Engineer: A tyrosine on one helix of excisionase, from Enterobacterales, sits among the heavy-chain loops of this antibody Fv.

The target is: MINLDCIPISAYCQYTGESVEAINKRLQRQFWIEGVHVLKVNGAKERWIDLVEVSKWARRNKMNLSSLGG

The starting design is: VH: QVQLQESGPGLVKPSQTLSLTCSFSGFSLSTPISGVGWIRQPSGKGLEWLAHIWSDDEKYYNPSLKSRLTISKDTSKNQVSLKITSVTAADTAVYFCAHLLILLSAFRYWGQGTLVTVSS VL: DIQMTQSTSSLSASVGDRVTITCRASQSINGAFNWYQQKPGKAVKLLIYYADDLLSGVPSRFSGSGSGTDYTLTISSLQQEDFATYFCQQFVYNLPTFGQGTKLEIK

The predicted pose of the binder on its target:
Amino acid sequence: MINLDCIPISAYCQYTGESVEAINKRLQRQFWIEGVHVLKVNGAKERWIDLVEVSKWARRNKMNLSSLGG
Amino acid sequence: QVQLQESGPGLVKPSQTLSLTCSFSGFSLSTPISGVGWIRQPSGKGLEWLAHIWSDDEKYYNPSLKSRLTISKDTSKNQVSLKITSVTAADTAVYFCAHLLILLSAFRYWGQGTLVTVSS
Amino acid sequence: DIQMTQSTSSLSASVGDRVTITCRASQSINGAFNWYQQKPGKAVKLLIYYADDLLSGVPSRFSGSGSGTDYTLTISSLQQEDFATYFCQQFVYNLPTFGQGTKLEIK
């Protein structure tokens, strides 16, 4: 019953075509939250993306994303 | 590495149901950020979105066509299907399927398209 | 629904030109706005998402701008491979619509 929907940030960027800079900007503007959407995993060299949380965020905030991201 | 391929009947008679299948690789609909959409293009015309389905089975349809459209997925087969009922000559077009990524709110990767002609 | 209008259906230009393609939304769409490139015999390509974010692998001569209802795609120095049809697209409320397209042709 374990859902492994987290991937390394490098894999996320390769898969989506997004840059790390775009993700950092999203965090800086508090559209994404450290510890929720982007994770620091003990012993890992890079951050990870929680695909479930980013999907929830995107589905709930599409209207509000436009007003905040402008 | 992401690839999508449309398959369909090529020729359909008016009033029949058009059935299309998108077979894809390089992503899965078990991944919560992914979906698949259908877009068509009549000869010499623009792009018209038809429908899309997300990994959690949430479905969206073009409002002007909604009564005629049914989209479904088979996650284990990496396939998405579209049915269009009661076709007419106006449904003649190239039909594309495309990988939808929620964080881009965009169709990231497209198939090459399949031509469907509605003719008696 | 939200209608997207590309007022110019075709545009003639030469290699090296700076080209601007415009798109107008029937209402404010704030953010979920994309540009695509279509060439005959090739898969449609996403170029730009969220109005101004360039997809990895797309040449830096492409850029996007705009907000609200008015959006532009700019090619800073046109190359031979850039002759194609360009479509704008909004994705607000999970109900995408495309502009009619602008065909960029050799002058």

Analyst: That tyrosine is Y15. Target residues have no prefix, while H: and L: mark the antibody's heavy and light chains, each numbered sequentially. Every structure and binding outcome here is predicted, with nothing measured.

Engineer: The first step is H:L101→F, in CDR-H3, where the leucine rests against Y15 and T16. What happens?

Analyst: It ranks about level with the start, which stays the running best. Phenylalanine touches the same residues, but the pose shifts. Gains such as H:W54 against K62 may offset the loss of Y15's contacts with H:F27 and H:S34.

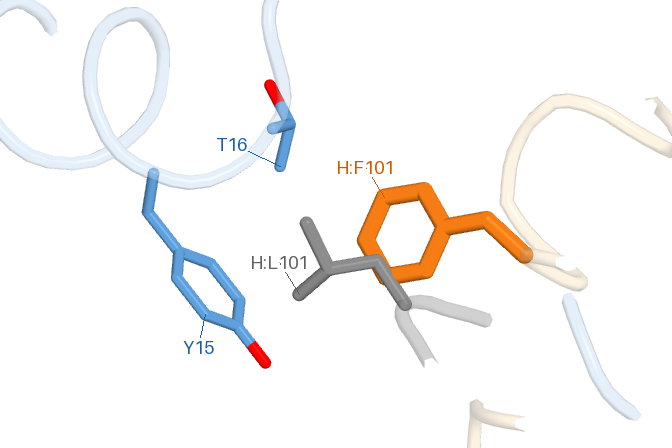
H:L101→F beside Y15 and T16, with the old side chain gray, the new one orange and target residues blue. Here and below, any dashes link polar atoms that lie close in one sampled model; the text follows the consensus of the predictions, so the two can differ.

Engineer: What about L:N30→S in CDR-L1? The asparagine only grazes S66.

Analyst: Computed binding hardly moves, so the edit is left behind. Serine just brushes L65 and L68, suggesting that neither side chain contributes much here.

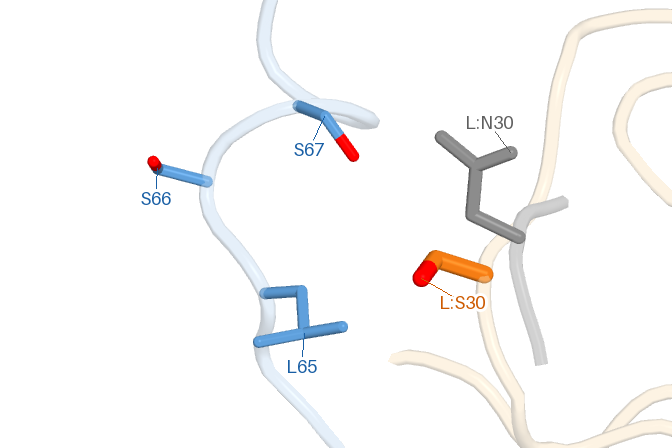
L:N30→S with target residues L65, S66 and S67.

Engineer: Next come H:F27→V and L:Y50→F together. The CDR-H1 phenylalanine lies against Y15, and the CDR-L2 tyrosine against L65.

Analyst: The pair ranks about the same and is not kept. Valine scarcely reaches Y15, while L:F50 holds L65 and adds W57. A loss and a gain may cancel, or both may be unimportant.

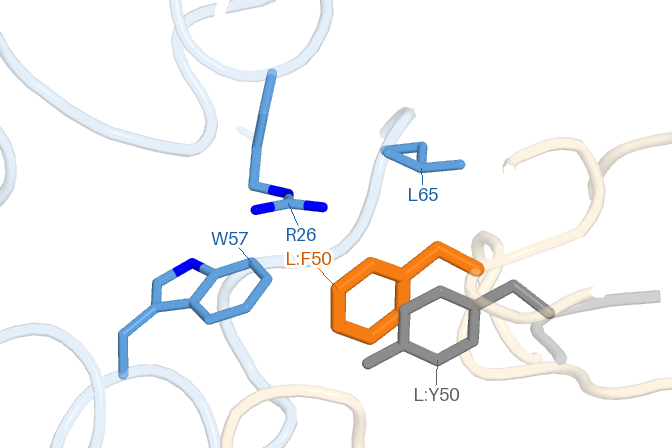
L:Y50→F with target residues R26, W57 and L65.

Engineer: And L:Y49→F? This framework tyrosine leans on E18 and hydrogen-bonds to it.

Analyst: That is predicted to bind worse. No reliable pose emerges, so the new contacts are unknown. The edit removes only the hydroxyl, which suggests that its hydrogen bond to E18 matters.

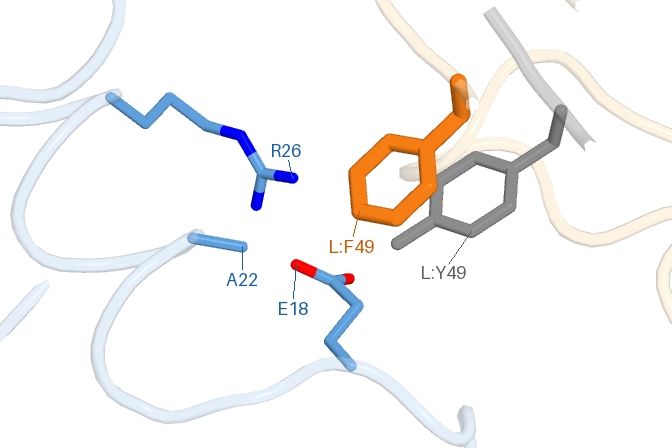
L:Y49→F with target residues E18, A22 and R26.

Engineer: How does H:L101→D fare, replacing the leucine against Y15 and T16?

Analyst: Computed binding goes down, and the start remains the running best. The pose is too uncertain to read. Since phenylalanine is tolerated here, a plausible cause is the cost of taking a charged group out of water without a compensating partner.

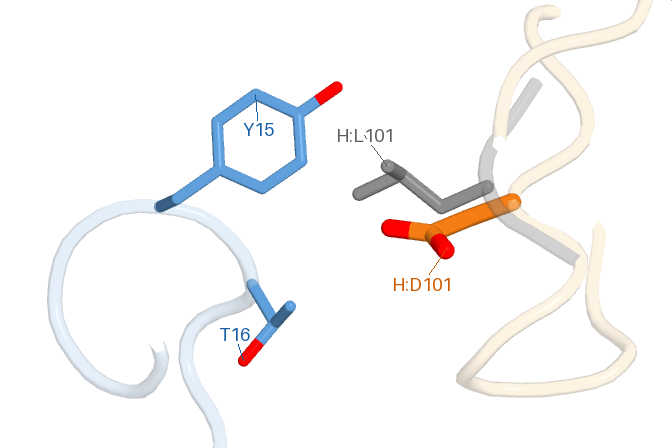
H:L101→D with target residues Y15 and T16.

Engineer: H:S105→Y enlarges a CDR-H3 serine that only just reaches K62. What follows?

Analyst: The ranking is essentially unchanged, and serine stays. Tyrosine lies against A58 and L65 and hydrogen-bonds to the A58 backbone, while H:I102 loses K62. Added contacts need not improve predicted binding.

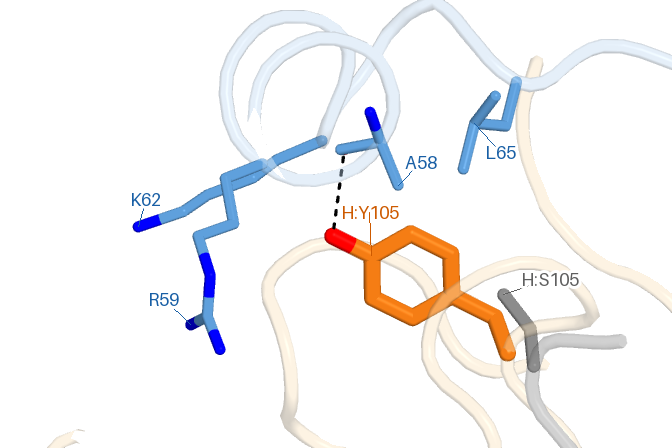
H:S105→Y with target residues A58, R59, K62 and L65.

Engineer: In the same loop, what does H:L103→V do? The leucine nestles against W32, V54 and W57.

Analyst: It ranks far better and becomes the running best. Of those partners, valine keeps only V54, while L:Y50 gains W57 and L:Y93 loses M63. The contacts alone don't explain so large a gain. Perhaps the shorter side chain, still hydrophobic, lets the loop settle with less crowding.

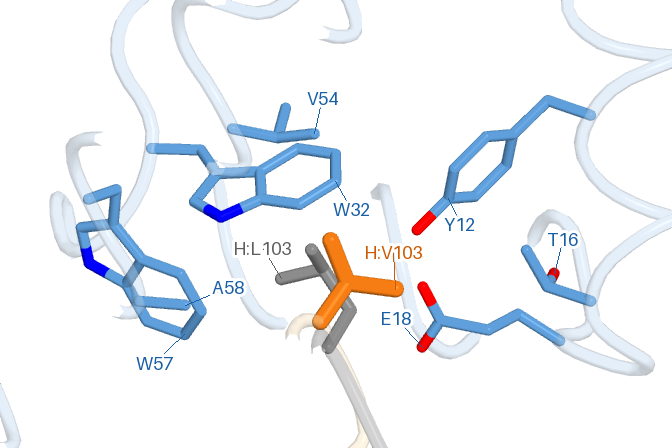
H:L103→V with target residues including W32, V54 and W57.

Engineer: With that valine in place, the next step is H:L101→E. The leucine still contacts Y15 and T16.

Analyst: This is expected to reduce affinity, so leucine stays. Glutamate keeps T16 but not Y15, and the pose shifts, taking H:F27 off Y15 and H:P32 off L51. As with aspartate, a negative charge seems ill suited to a spot that accepts nonpolar side chains.

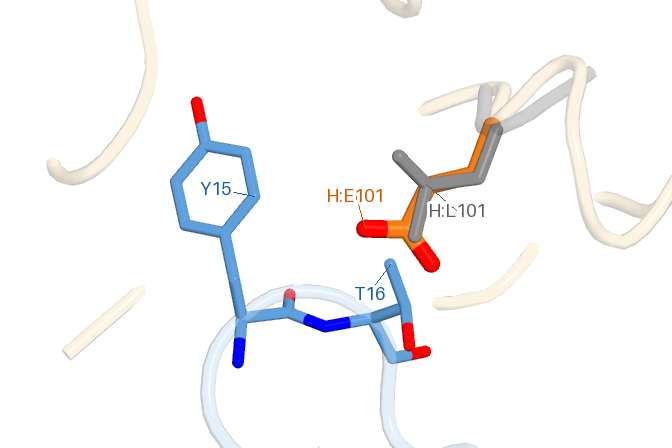
H:L101→E with target residues Y15 and T16.

Engineer: What about L:A32→I with L:D53→E? The CDR-L1 alanine has no consistent target contact, and the CDR-L2 aspartate forms salt bridges with K25 and R26.

Analyst: Together they are predicted to stabilize the complex, and both join the running best. Isoleucine reaches L68, and glutamate pairs with K25 alone. L:Y93 also regains M63 and makes a backbone-to-backbone hydrogen bond with K62. Extra nonpolar contact or the longer acid's reach could help, but neither edit can be credited separately.

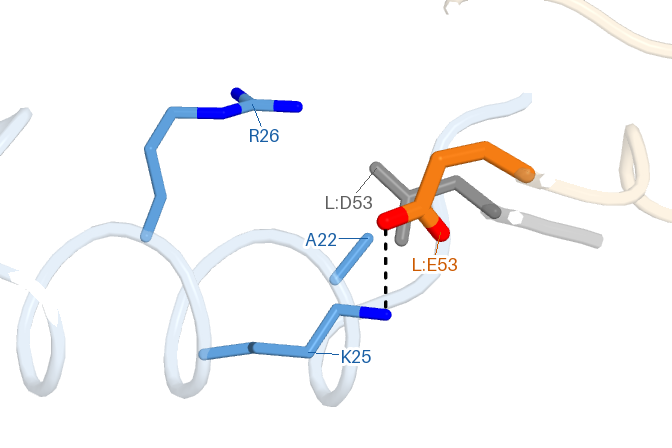
L:D53→E with target residues A22, K25 and R26.

Engineer: Now H:I33→V comes with H:S105→E. The CDR-H1 isoleucine touches Y15 and L51, and in the running best the serine hydrogen-bonds to K62.

Analyst: Computed binding goes down sharply, and both are dropped. Valine retains L51 but loses Y15. Glutamate lies against K62 without the hydrogen bond or a salt bridge. A gap beside Y15, an unpaired charge or both could be responsible.

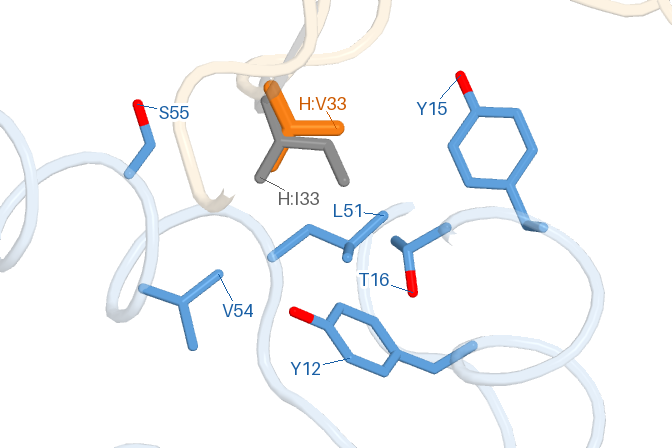
H:I33→V with target residues including Y15 and L51.

Engineer: How about L:N94→Q in CDR-L3, where the asparagine rests on K62?

Analyst: Predicted binding is much the same, so asparagine stays. Glutamine leaves K62 and merely skims R59, which suggests that the old contact carries little weight in this design.

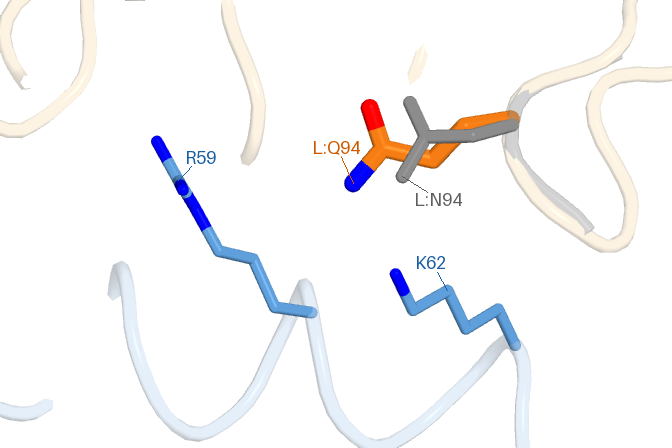
L:N94→Q with target residues R59 and K62.

Engineer: L:N30→S comes up again, but the asparagine now touches L65 and hydrogen-bonds to its backbone. What is the outcome here?

Analyst: It ranks about even with the running best, which stands. Serine makes only glancing contact with L65 and L68, and L:Y93 loses M63. Even with its hydrogen bond, the asparagine appears replaceable.

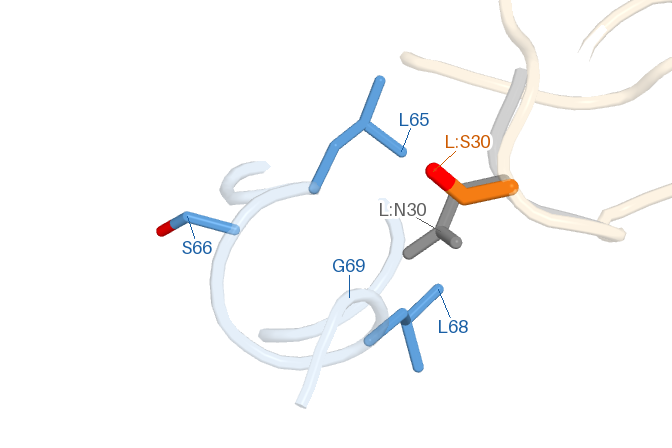
L:N30→S with target residues L65, S66, L68 and G69.

Engineer: Next are H:D56→N and H:I102→V. The CDR-H2 aspartate forms a salt bridge with R59, and the CDR-H3 isoleucine lies along S55, A58 and R59.

Analyst: Expected affinity is little changed, and neither is carried forward. Asparagine hardly meets R59, and valine keeps S55 and A58. A new backbone hydrogen bond between H:P32 and R59 may make up for the lost contacts.

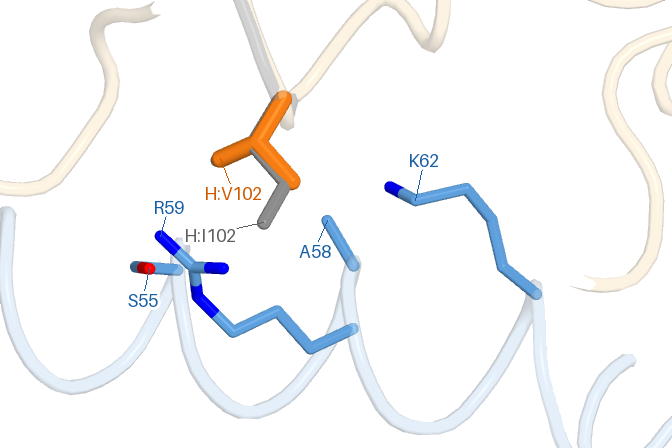
H:I102→V with target residues S55, A58, R59 and K62.

Engineer: And H:L104→D with H:R108→Y, both in CDR-H3? The leucine sits against E18, and the arginine hydrogen-bonds to the T16 backbone.

Analyst: That pair ranks far worse and is not kept. Without a trustworthy pose, any reason is tentative. Aspartate might repel E18, and tyrosine might fail to replace arginine's hydrogen bond, but their effects can't be separated.

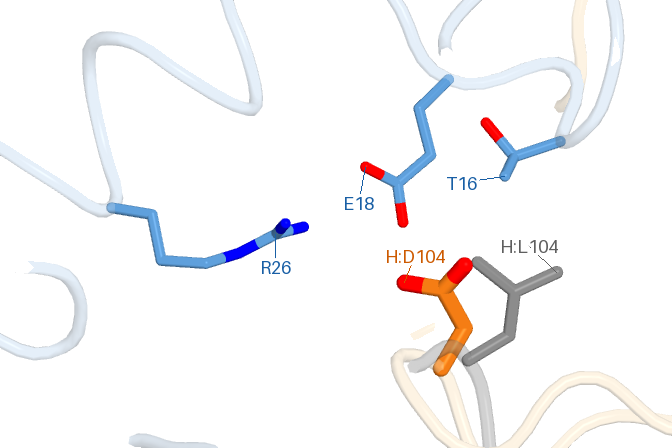
H:L104→D with target residues T16, E18 and R26.

Engineer: What does L:F91→D do? This CDR-L3 phenylalanine presses against K62.

Analyst: It is expected to enhance affinity and becomes the running best. Aspartate stays against K62 and adds a salt bridge, while L:N94 gains a hydrogen bond to the same lysine. The likely advantage is that a carboxylate complements the lysine's positive tip, a partner that Y15 and T16 cannot offer the acids at H:101.

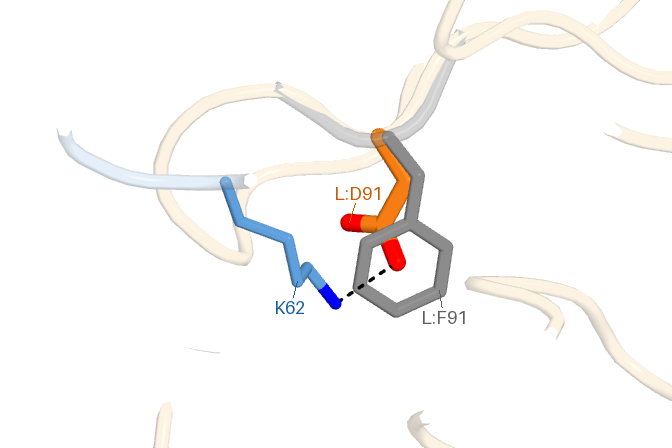
L:F91→D with target residue K62.

Engineer: Which design is best overall?

Analyst: The one carrying H:L103→V, L:A32→I, L:D53→E and L:F91→D. It ranks far better than the start, and its interface is predicted with confidence.

Its sequence is: VH: QVQLQESGPGLVKPSQTLSLTCSFSGFSLSTPISGVGWIRQPSGKGLEWLAHIWSDDEKYYNPSLKSRLTISKDTSKNQVSLKITSVTAADTAVYFCAHLLIVLSAFRYWGQGTLVTVSS VL: DIQMTQSTSSLSASVGDRVTITCRASQSINGIFNWYQQKPGKAVKLLIYYADELLSGVPSRFSGSGSGTDYTLTISSLQQEDFATYFCQQDVYNLPTFGQGTKLEIK

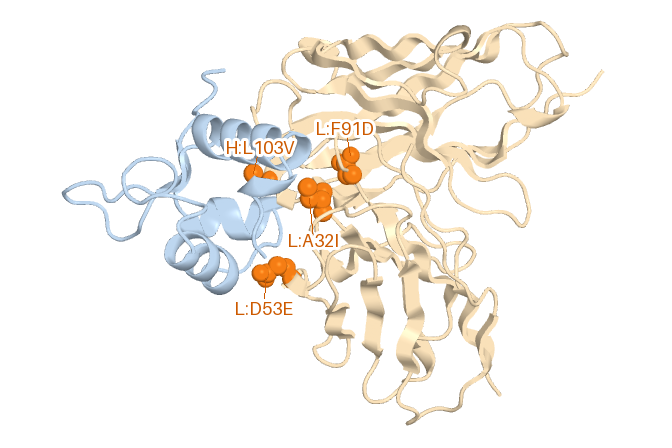
The whole final complex, with the target pale blue, the binder pale orange and side chains that differ from the start as orange spheres.

Engineer: So what does this target want from a binder?

Analyst: The predictions favor a nonpolar core with well-matched polar partners around it. H:F27 and H:I33 cover Y15, H:S34 hydrogen-bonds to it, and H:L101 covers T16. H:P32 and H:I102 lie along the helix bearing S55. At H:103, which ends up against Y12 and V54, valine is strongly favored over leucine.

Around that core, they favor a tyrosine at L:49 for E18 and an aspartate at L:91 for K62. They also favor L:I32 and L:E53 as a pair, meeting K62 and K25 respectively in the final complex. L:30 and L:94 tolerate the similar polar residues tried.

They argue against acids at H:101 and against removing the L:Y49 hydroxyl. The combinations to avoid are H:I33→V with H:S105→E, and H:L104→D with H:R108→Y. An added acid looks most promising where the modelled structure shows it actually forming a salt bridge, since simply lying beside a lysine is no guarantee.